Scientist: The target is the Tfp pilus assembly protein FimT from Rhizobium: MSMKTLILSAAIVFASTAAFAGGNVSVTSQSGTGNMAATGQVGHGNFSGIGQVGKGNYAQSLQSGKNNISATAQFGKANQSYTNQAGKANLSATVQFGHSNYSETDQSGKGNMSVTVQH

The starting nanobody, numbered sequentially along its chain, is: QVQLVETGGGLVQAGGSLRLSCATSGFISSTDTVGWYRQAPGKERELVASIIPSGRAFYADSVKGRFTISRDNAKNTISLEMNSLKPDDTAVYYCNIFRPGYRWEENWGQGTQVTVSS

Computed backbone of the complex, before any changes:
Amino acid sequence: MSMKTLILSAAIVFASTAAFAGGNVSVTSQSGTGNMAATGQVGHGNFSGIGQVGKGNYAQSLQSGKNNISATAQFGKANQSYTNQAGKANLSATVQFGHSNYSETDQSGKGNMSVTVQH
Amino acid sequence: QVQLVETGGGLVQAGGSLRLSCATSGFISSTDTVGWYRQAPGKERELVASIIPSGRAFYADSVKGRFTISRDNAKNTISLEMNSLKPDDTAVYYCNIFRPGYRWEENWGQGTQVTVSS
Repeated sequence: MSMKTLILSAAIVFASTAAFAGGNVSVTSQSGTGNMAATGQVGHGNFSGIGQVGKGNYAQSLQSGKNNISATAQFGKANQSYTNQAGKANLSATVQFGHSNYSETDQSGKGNMSVTVQH
Repeated sequence: QVQLVETGGGLVQAGGSLRLSCATSGFISSTDTVGWYRQAPGKERELVASIIPSGRAFYADSVKGRFTISRDNAKNTISLEMNSLKPDDTAVYYCNIFRPGYRWEENWGQGTQVTVSS
């Protein structure tokens, strides 16, 4: 099972439960040195997961609207990721391996899907 | 935390234009994302536009082609140019910055009212 499949599967499971109380869910896990992450959520039913392993990785996720799902995983050094979602039921998964990768994901509207893998 | 002061709102007829301005009390860092949000009565706050550090702007579908966000980090200012305004744009507009360690959800200004009459 690929890392993309694992991240998407986990995000889908949380989306199925994200209807609880109409709230937003943010999970951040950081291991290593100097990793930075920020999640901002307006609306309800949004899920954001950020996982960072290594040194100096930087991630931002900003979600607006309903039932948007964002998952970001960074493994290595100095990887940067920016995710913006506005609308309904947009799904984004970003996985970065190695060094100095840069990713921007912008989704507006309804039901958009993006999967990014960088080495 | 950063203090945020929004100005430039007002009453305007449909099809009109307004320019909103946001002054921040602290520095806007080159790694900050900045944005404009709005909240209509009885509705949830929603993102209108944002700029990530690369300078790339992101817009909600409802405002694309009509609104332009800009930032001036040296002046600690975030602006929103609003053209072709519609009654559905009626809301209180808020600016904010976004970075790791910033209590974004707890730190909003008073906002500025925009009312678009038909």

Colleague: The structures are computed rather than measured, so every effect on binding is a prediction.

Scientist: Would I52P, F98A and E105D make the binder better?

Colleague: Probably not; it looks far worse. The binder's F98, in CDR3, lies across target strand residues A38, T39, G40, Q60 and S61, whereas alanine makes only a backbone hydrogen bond to Q60. In CDR2, proline at 52 keeps contact with target E104 but loses Y82. Binder residue 105 grazes target Q41 either way. Lost packing is the likely cause, though the mutations cannot be separated.

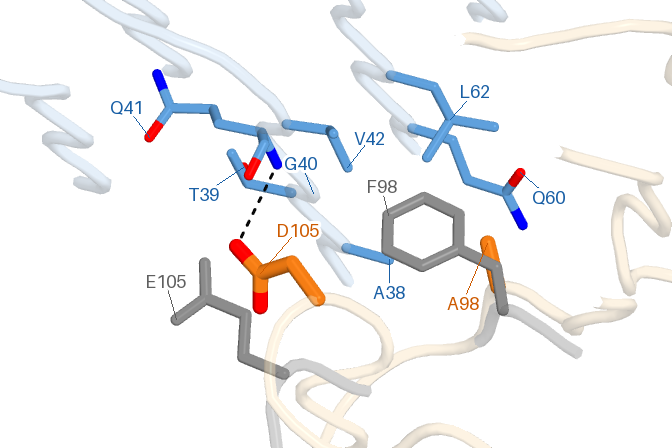
F98A and E105D, with old side chains gray and new ones orange, beside target A38, G40, Q41 and Q60 in blue. Only one of the repeated predictions is pictured each time, with dashes for its possible hydrogen bonds; the discussion ignores those that don't recur across predictions.

Scientist: Does the F58N, W104M and E105S variant enhance binding?

Colleague: No, it sharply reduces predicted binding. The binder's F58, in CDR2, covers target N84 to A86 and D106 to S108, while asparagine packs only against D106. In CDR3, W104 rests on target G40, Q41, V42 and L62, a patch that methionine hardly reaches. Binder position 105 has little contact to lose, so the two missing rings probably matter most.

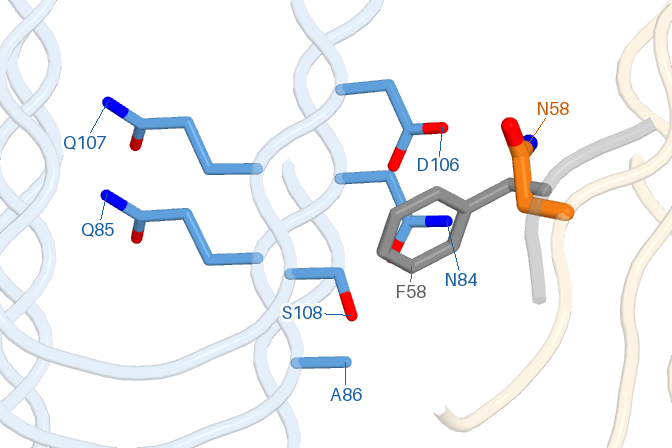
F58N beside target N84 to A86 and D106 to S108.

Scientist: In which direction do R56K, F58N and P100Y shift affinity?

Colleague: Downward; predicted affinity drops steeply. In the baseline, the binder's R56 in CDR2 forms salt bridges with target E104 and D106, and its P100 in CDR3 sits against target M36, A37, A38 and Y58. This variant alters both and removes the ring at 58. It has no reliable modelled placement, so its new contacts are unknown.

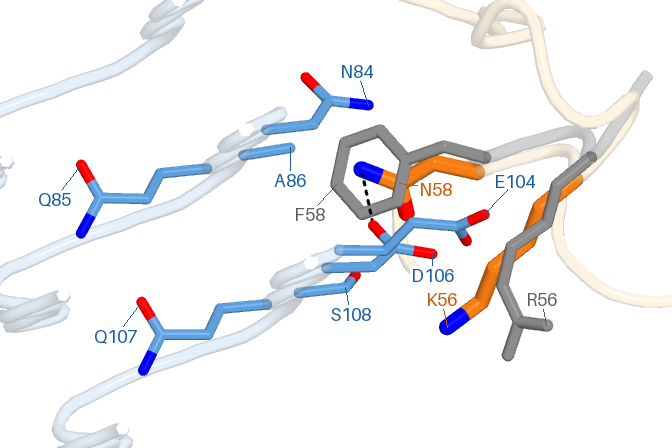
F58N and R56K near target N84, E104, D106 and S108.

Scientist: Do R56Y, R99H and P100M improve complementarity at the interface?

Colleague: No, predicted binding worsens greatly, and no convincing complex emerges. Tyrosine at 56 cannot supply a positive charge to the target's acidic pair, and methionine at 100 replaces a rigid ring with a flexible chain. Either could hurt. The binder's R99 only brushes target A38 and Q60, but its replacement may also count.

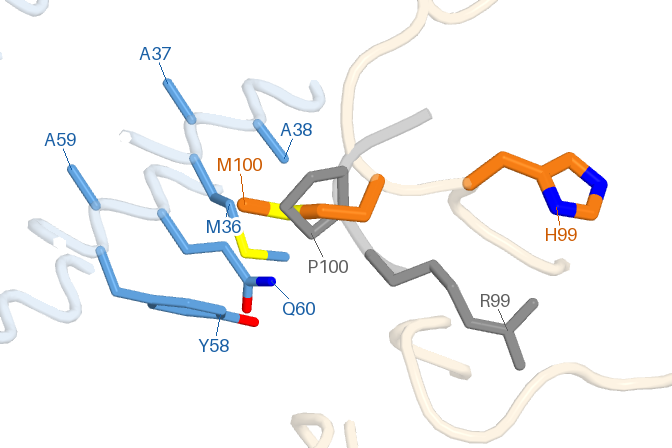
P100M and R99H near target M36, A38, Y58 and Q60.

Scientist: After S50K and P53I, does binding go down?

Colleague: Yes, it is predicted to fall a long way. Both positions are in CDR2, where S50 lightly touches target L62 and N84, and P53 leans on target Y82. Lysine may force a long, charged chain into little space, and losing proline may reshape the loop. The variant's placement is too uncertain to confirm either idea.

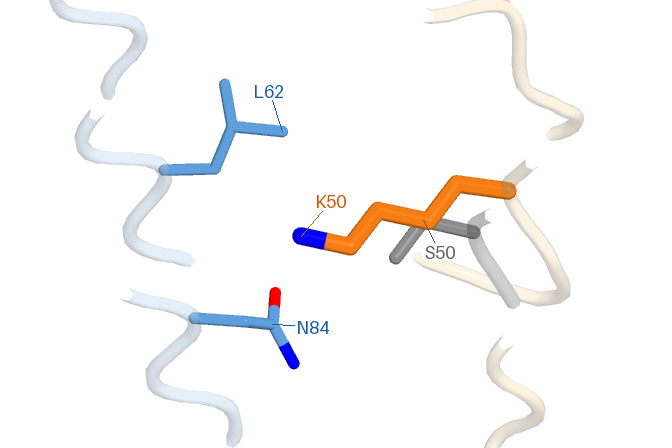
S50K beside target L62 and N84.

Scientist: Would I52V, F98I and P100L make the binder better?

Colleague: Probably not; it looks much worse, with no dependable binding geometry. All three positions stay nonpolar, but their shapes change where the baseline meets target Y82, Q60 and M36, respectively. Preserving hydrophobicity is apparently not enough, though no single mutation can be blamed.

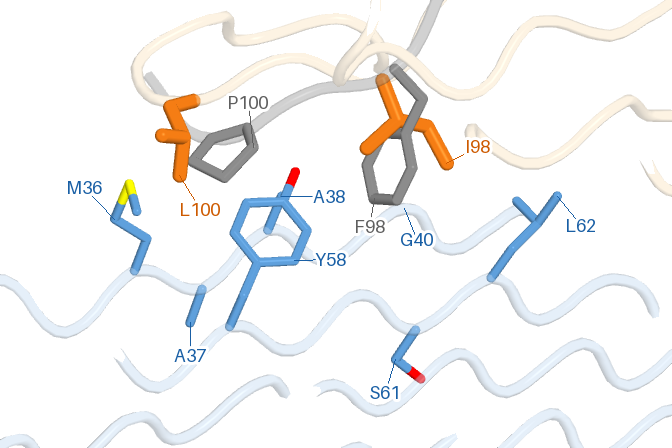
F98I and P100L near target M36, A38, Y58 and L62.

Scientist: Does the P53V and F98T variant enhance binding?

Colleague: No, it reduces predicted binding. Valine at 53 still meets target Y82. Threonine at 98 holds target A38 and Q60, adding a backbone hydrogen bond to the latter, but gives up T39, G40 and S61. The binder's D61 and K64 also lose contacts with target S108. Reduced coverage may explain the decline.

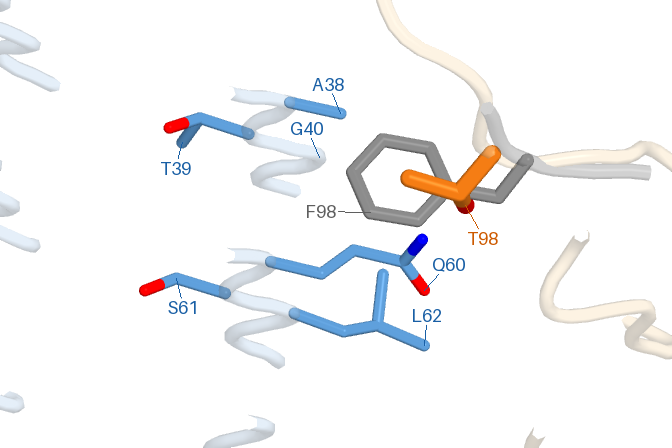
F98T beside target A38, T39, G40, Q60 and S61.

Scientist: Which way do T31N, Y59F and P100I shift affinity?

Colleague: Downward; expected affinity drops greatly, and the contacts do not explain why. Residue 31, in CDR1, keeps its backbone hydrogen bond to target Y58, and residue 59, in CDR2, still skims target S108. Isoleucine at 100 meets the same residues as proline. Proline might help by holding CDR3 in shape, but that is conjecture.

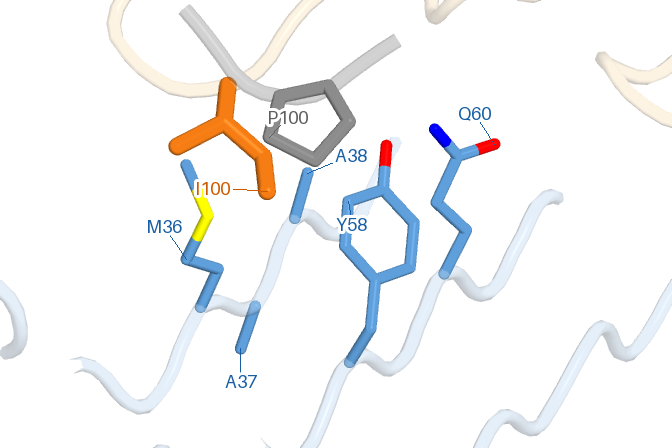
P100I beside target M36, A37, A38 and Y58.

Scientist: Do R56V, Y59F and F98Y improve the fit to the target?

Colleague: No, modelled binding is far worse, and the binder cannot be placed with confidence. Valine cannot reproduce arginine's salt bridges to target E104 and D106. Tyrosine at 98 adds a hydroxyl that may be awkward to bury near target A38 and G40, while binder position 59 loses one where contact is slight.

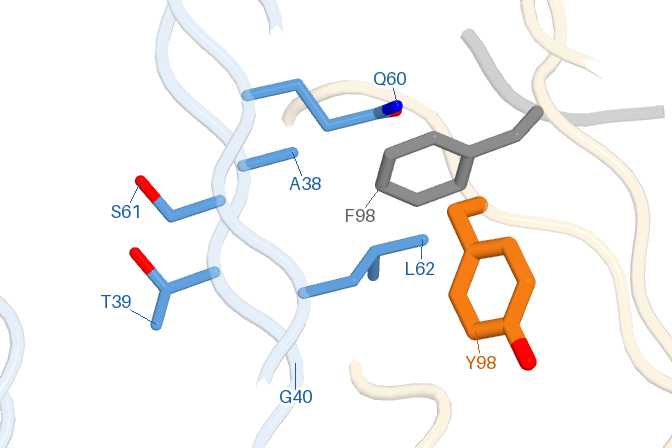
F98Y beside target A38, G40, Q60 and L62.

Scientist: Does binding go down after P53K and W104Y?

Colleague: Yes, predicted binding goes down. Lysine at 53 only grazes target Q80 and Y82, losing proline's packing against the aromatic ring. Tyrosine at 104 keeps target G40, Q41 and V42 and hydrogen bonds to the Q41 backbone, but loses L62. The binder's framework E44 also stops packing against target G43 and H44. The new bond apparently cannot offset these losses.

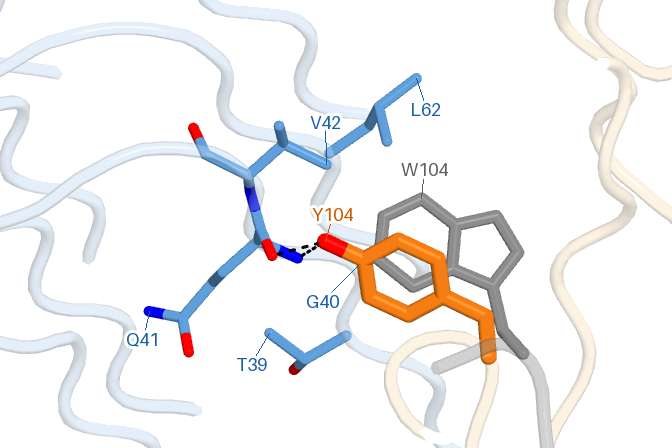
W104Y beside target G40, Q41, V42 and L62.

Scientist: Would I52L and F98I make the binder better?

Colleague: Probably, yes, and this variant becomes the baseline. Leucine at 52 retains target Y82 and E104. Isoleucine at 98 packs against target A38, Q60 and L62, with a backbone hydrogen bond to Q60. The binder's framework Y37 now meets target V42 and L62, and its T31 settles against target Y58. A smaller hydrophobic residue at 98 may let the surfaces sit closer, though the two mutations share the credit. F98I also appears in the poor variant with I52V and P100L, so its partners evidently matter.

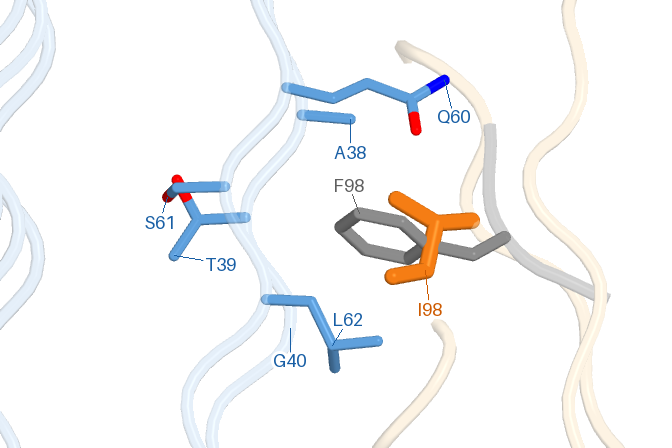
F98I beside target A38, G40, Q60 and L62.

Scientist: Does adding T33S and E105D enhance binding?

Colleague: No, predicted binding is about the same, so neither is kept. Serine at 33, in CDR1, retains a hydroxyl and the hydrogen bond to target Q60, suggesting that threonine's methyl group is dispensable. Neither acidic side chain at 105 makes steady contact with the target.

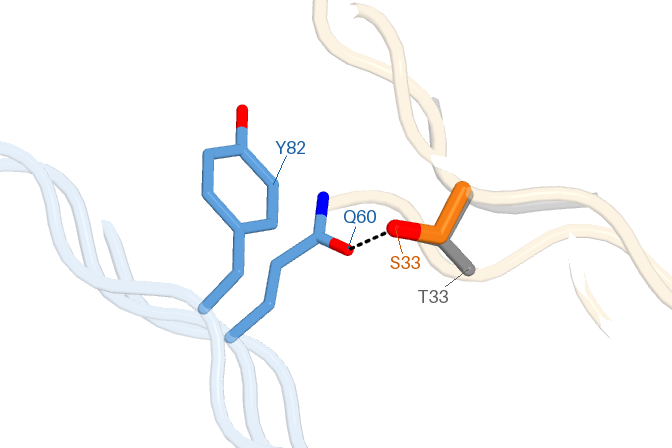
T33S near target Q60 and Y82.

Scientist: In which direction do P53L and R99K move affinity?

Colleague: Downward; computed affinity falls sharply, with no trustworthy complex to inspect. The baseline's P53 rests on target Y82, while its R99 scarcely reaches target A38. Every variant replacing P53 so far fares worse, which suggests that its compact ring suits this spot, although each also carries another mutation.

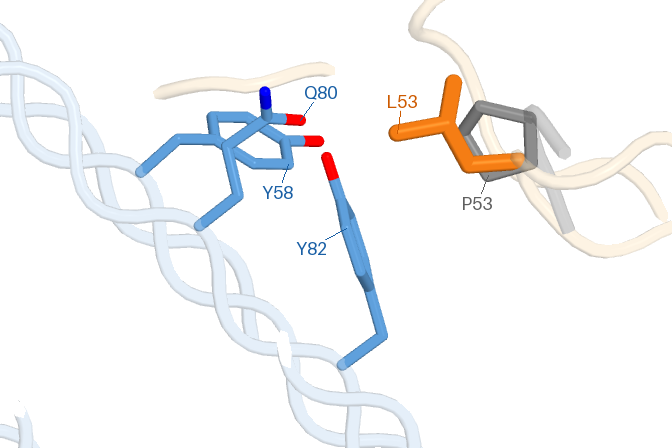
P53L near target Y58, Q80 and Y82.

Scientist: Do T33I and P100L improve complementarity?

Colleague: No, predicted binding worsens greatly, and the binder's position is uncertain. Isoleucine at 33 lacks the hydroxyl that threonine and serine offer target Q60. Leucine at 100 removes proline's backbone constraint beside target M36 to A38 and Y58. Either could be costly.

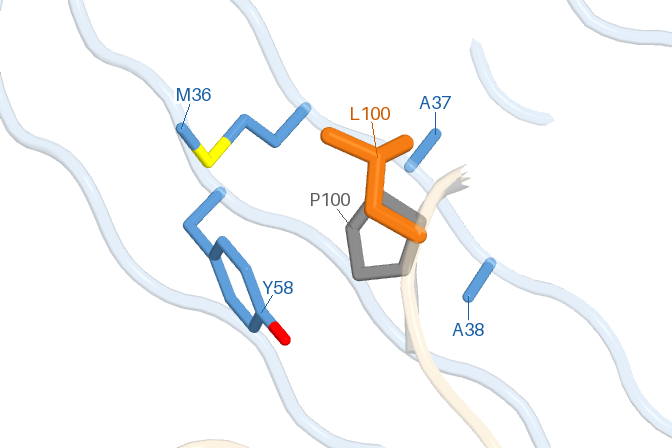
P100L beside target M36, A37, A38 and Y58.

Scientist: After T33G, L52P and I98A, does binding drop?

Colleague: Yes, it is expected to drop a lot. Glycine at 33 bonds to target Q60 only through the backbone. Proline at 52 keeps target Y82 but loses E104, and alanine at 98 keeps target Q60 but loses A38 and L62. A few contacts appear elsewhere, including a hydrogen bond from binder S50 to target N84, but the shortened side chains probably leave the interface underfilled.

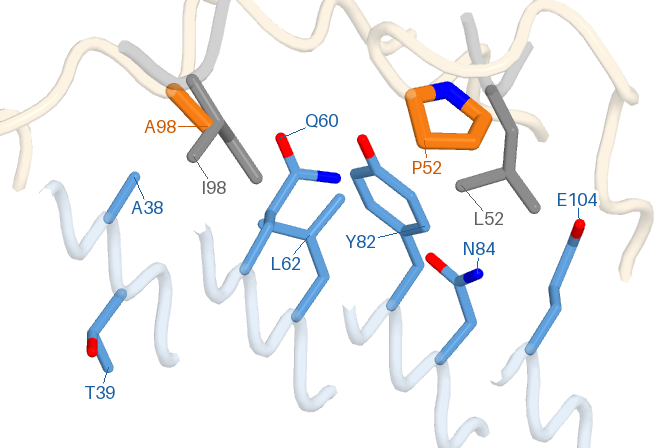
I98A and L52P near target A38, Q60, L62, Y82 and E104.

Scientist: Would I98S and P100M make a better binder?

Colleague: Probably not; it looks far worse and yields no reliable arrangement on the target. Small, polar serine is unlikely to replace isoleucine against target A38 and L62. Methionine at 100 may also loosen the loop where proline meets target M36 and Y58.

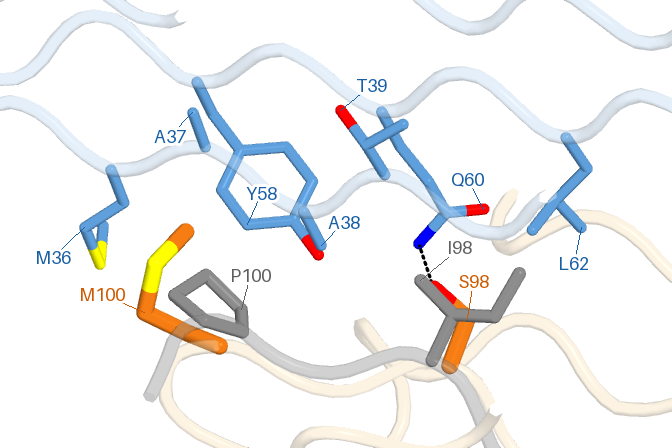
I98S and P100M near target M36, A38, Y58, Q60 and L62.

Scientist: Does the T33S, W104F and E105D variant enhance binding?

Colleague: Yes, it enhances predicted binding, and all three mutations enter the baseline. Serine at 33 keeps the bond to target Q60, and aspartate at 105 has no steady contact. Since those two together change little, the comparison points to W104F. Phenylalanine covers target G40, Q41 and V42 just as tryptophan does. Its smaller ring may fit more comfortably, but the contacts alone do not explain the gain.

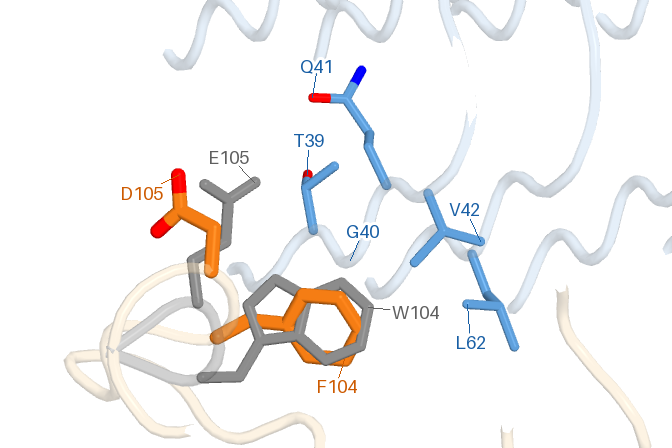
W104F and E105D near target G40, Q41, V42 and L62.

Scientist: Do S50F and L52I improve complementarity at the interface?

Colleague: No, modelled binding becomes much worse. Phenylalanine at 50 presses on target L62 and N84, which serine hardly touches, and isoleucine at 52 retains target Y82 and E104. However, the binder's R56 loses its salt bridge to target D106, and its Y37 and E44 lose packing against target L62 and G43, respectively. The added bulk may wedge the surfaces apart.

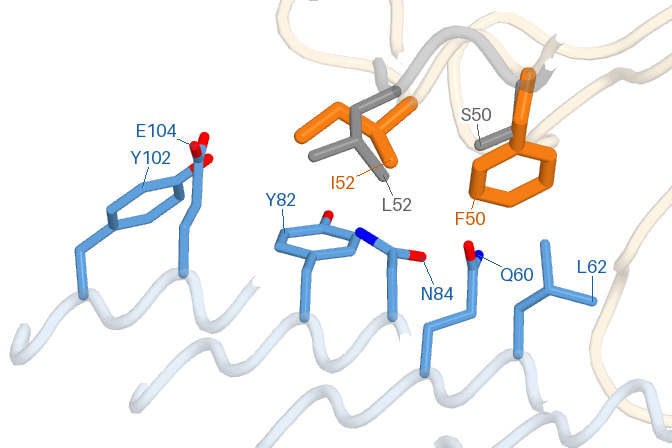
L52I and S50F near target L62, Y82, N84 and E104.

Scientist: Which design is best overall?

Colleague: The one carrying T33S, I52L, F98I, W104F and E105D. It has a confidently modelled interface and is predicted to bind far better than the start: QVQLVETGGGLVQAGGSLRLSCATSGFISSTDSVGWYRQAPGKERELVASILPSGRAFYADSVKGRFTISRDNAKNTISLEMNSLKPDDTAVYYCNIIRPGYRFDENWGQGTQVTVSS

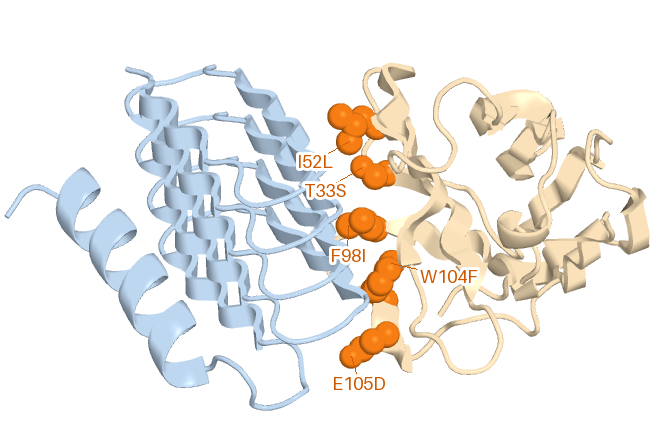
The whole final complex, with the target pale blue, the binder pale orange and the side chains that differ from the start as orange spheres.

Scientist: What does this target want from a binder?

Colleague: The predictions favor closely fitted nonpolar side chains across its strands. In CDR3, that means isoleucine at 98 against target A38, Q60 and L62, proline at 100 against target M36 to A38 and Y58, and phenylalanine at 104 over target G40 to V42. In CDR2, they favor leucine at 52 and proline at 53 on target Y82, with phenylalanine at 58 spanning target N84 to A86, D106 and Q107.

The favored polar partners are arginine at 56 for target E104 and D106, and serine or threonine at 33 for target Q60. The framework contributes too, with binder Y37 and L47 on target L62, and binder E44 on the target's G43 and H44 loop.

The predictions argue against bulk at 50, small or polar residues at 98, and giving up either proline, the arginine at 56 or the rings at 58 and 104. Because those mutations come in combinations, each warning about a single position remains an inference.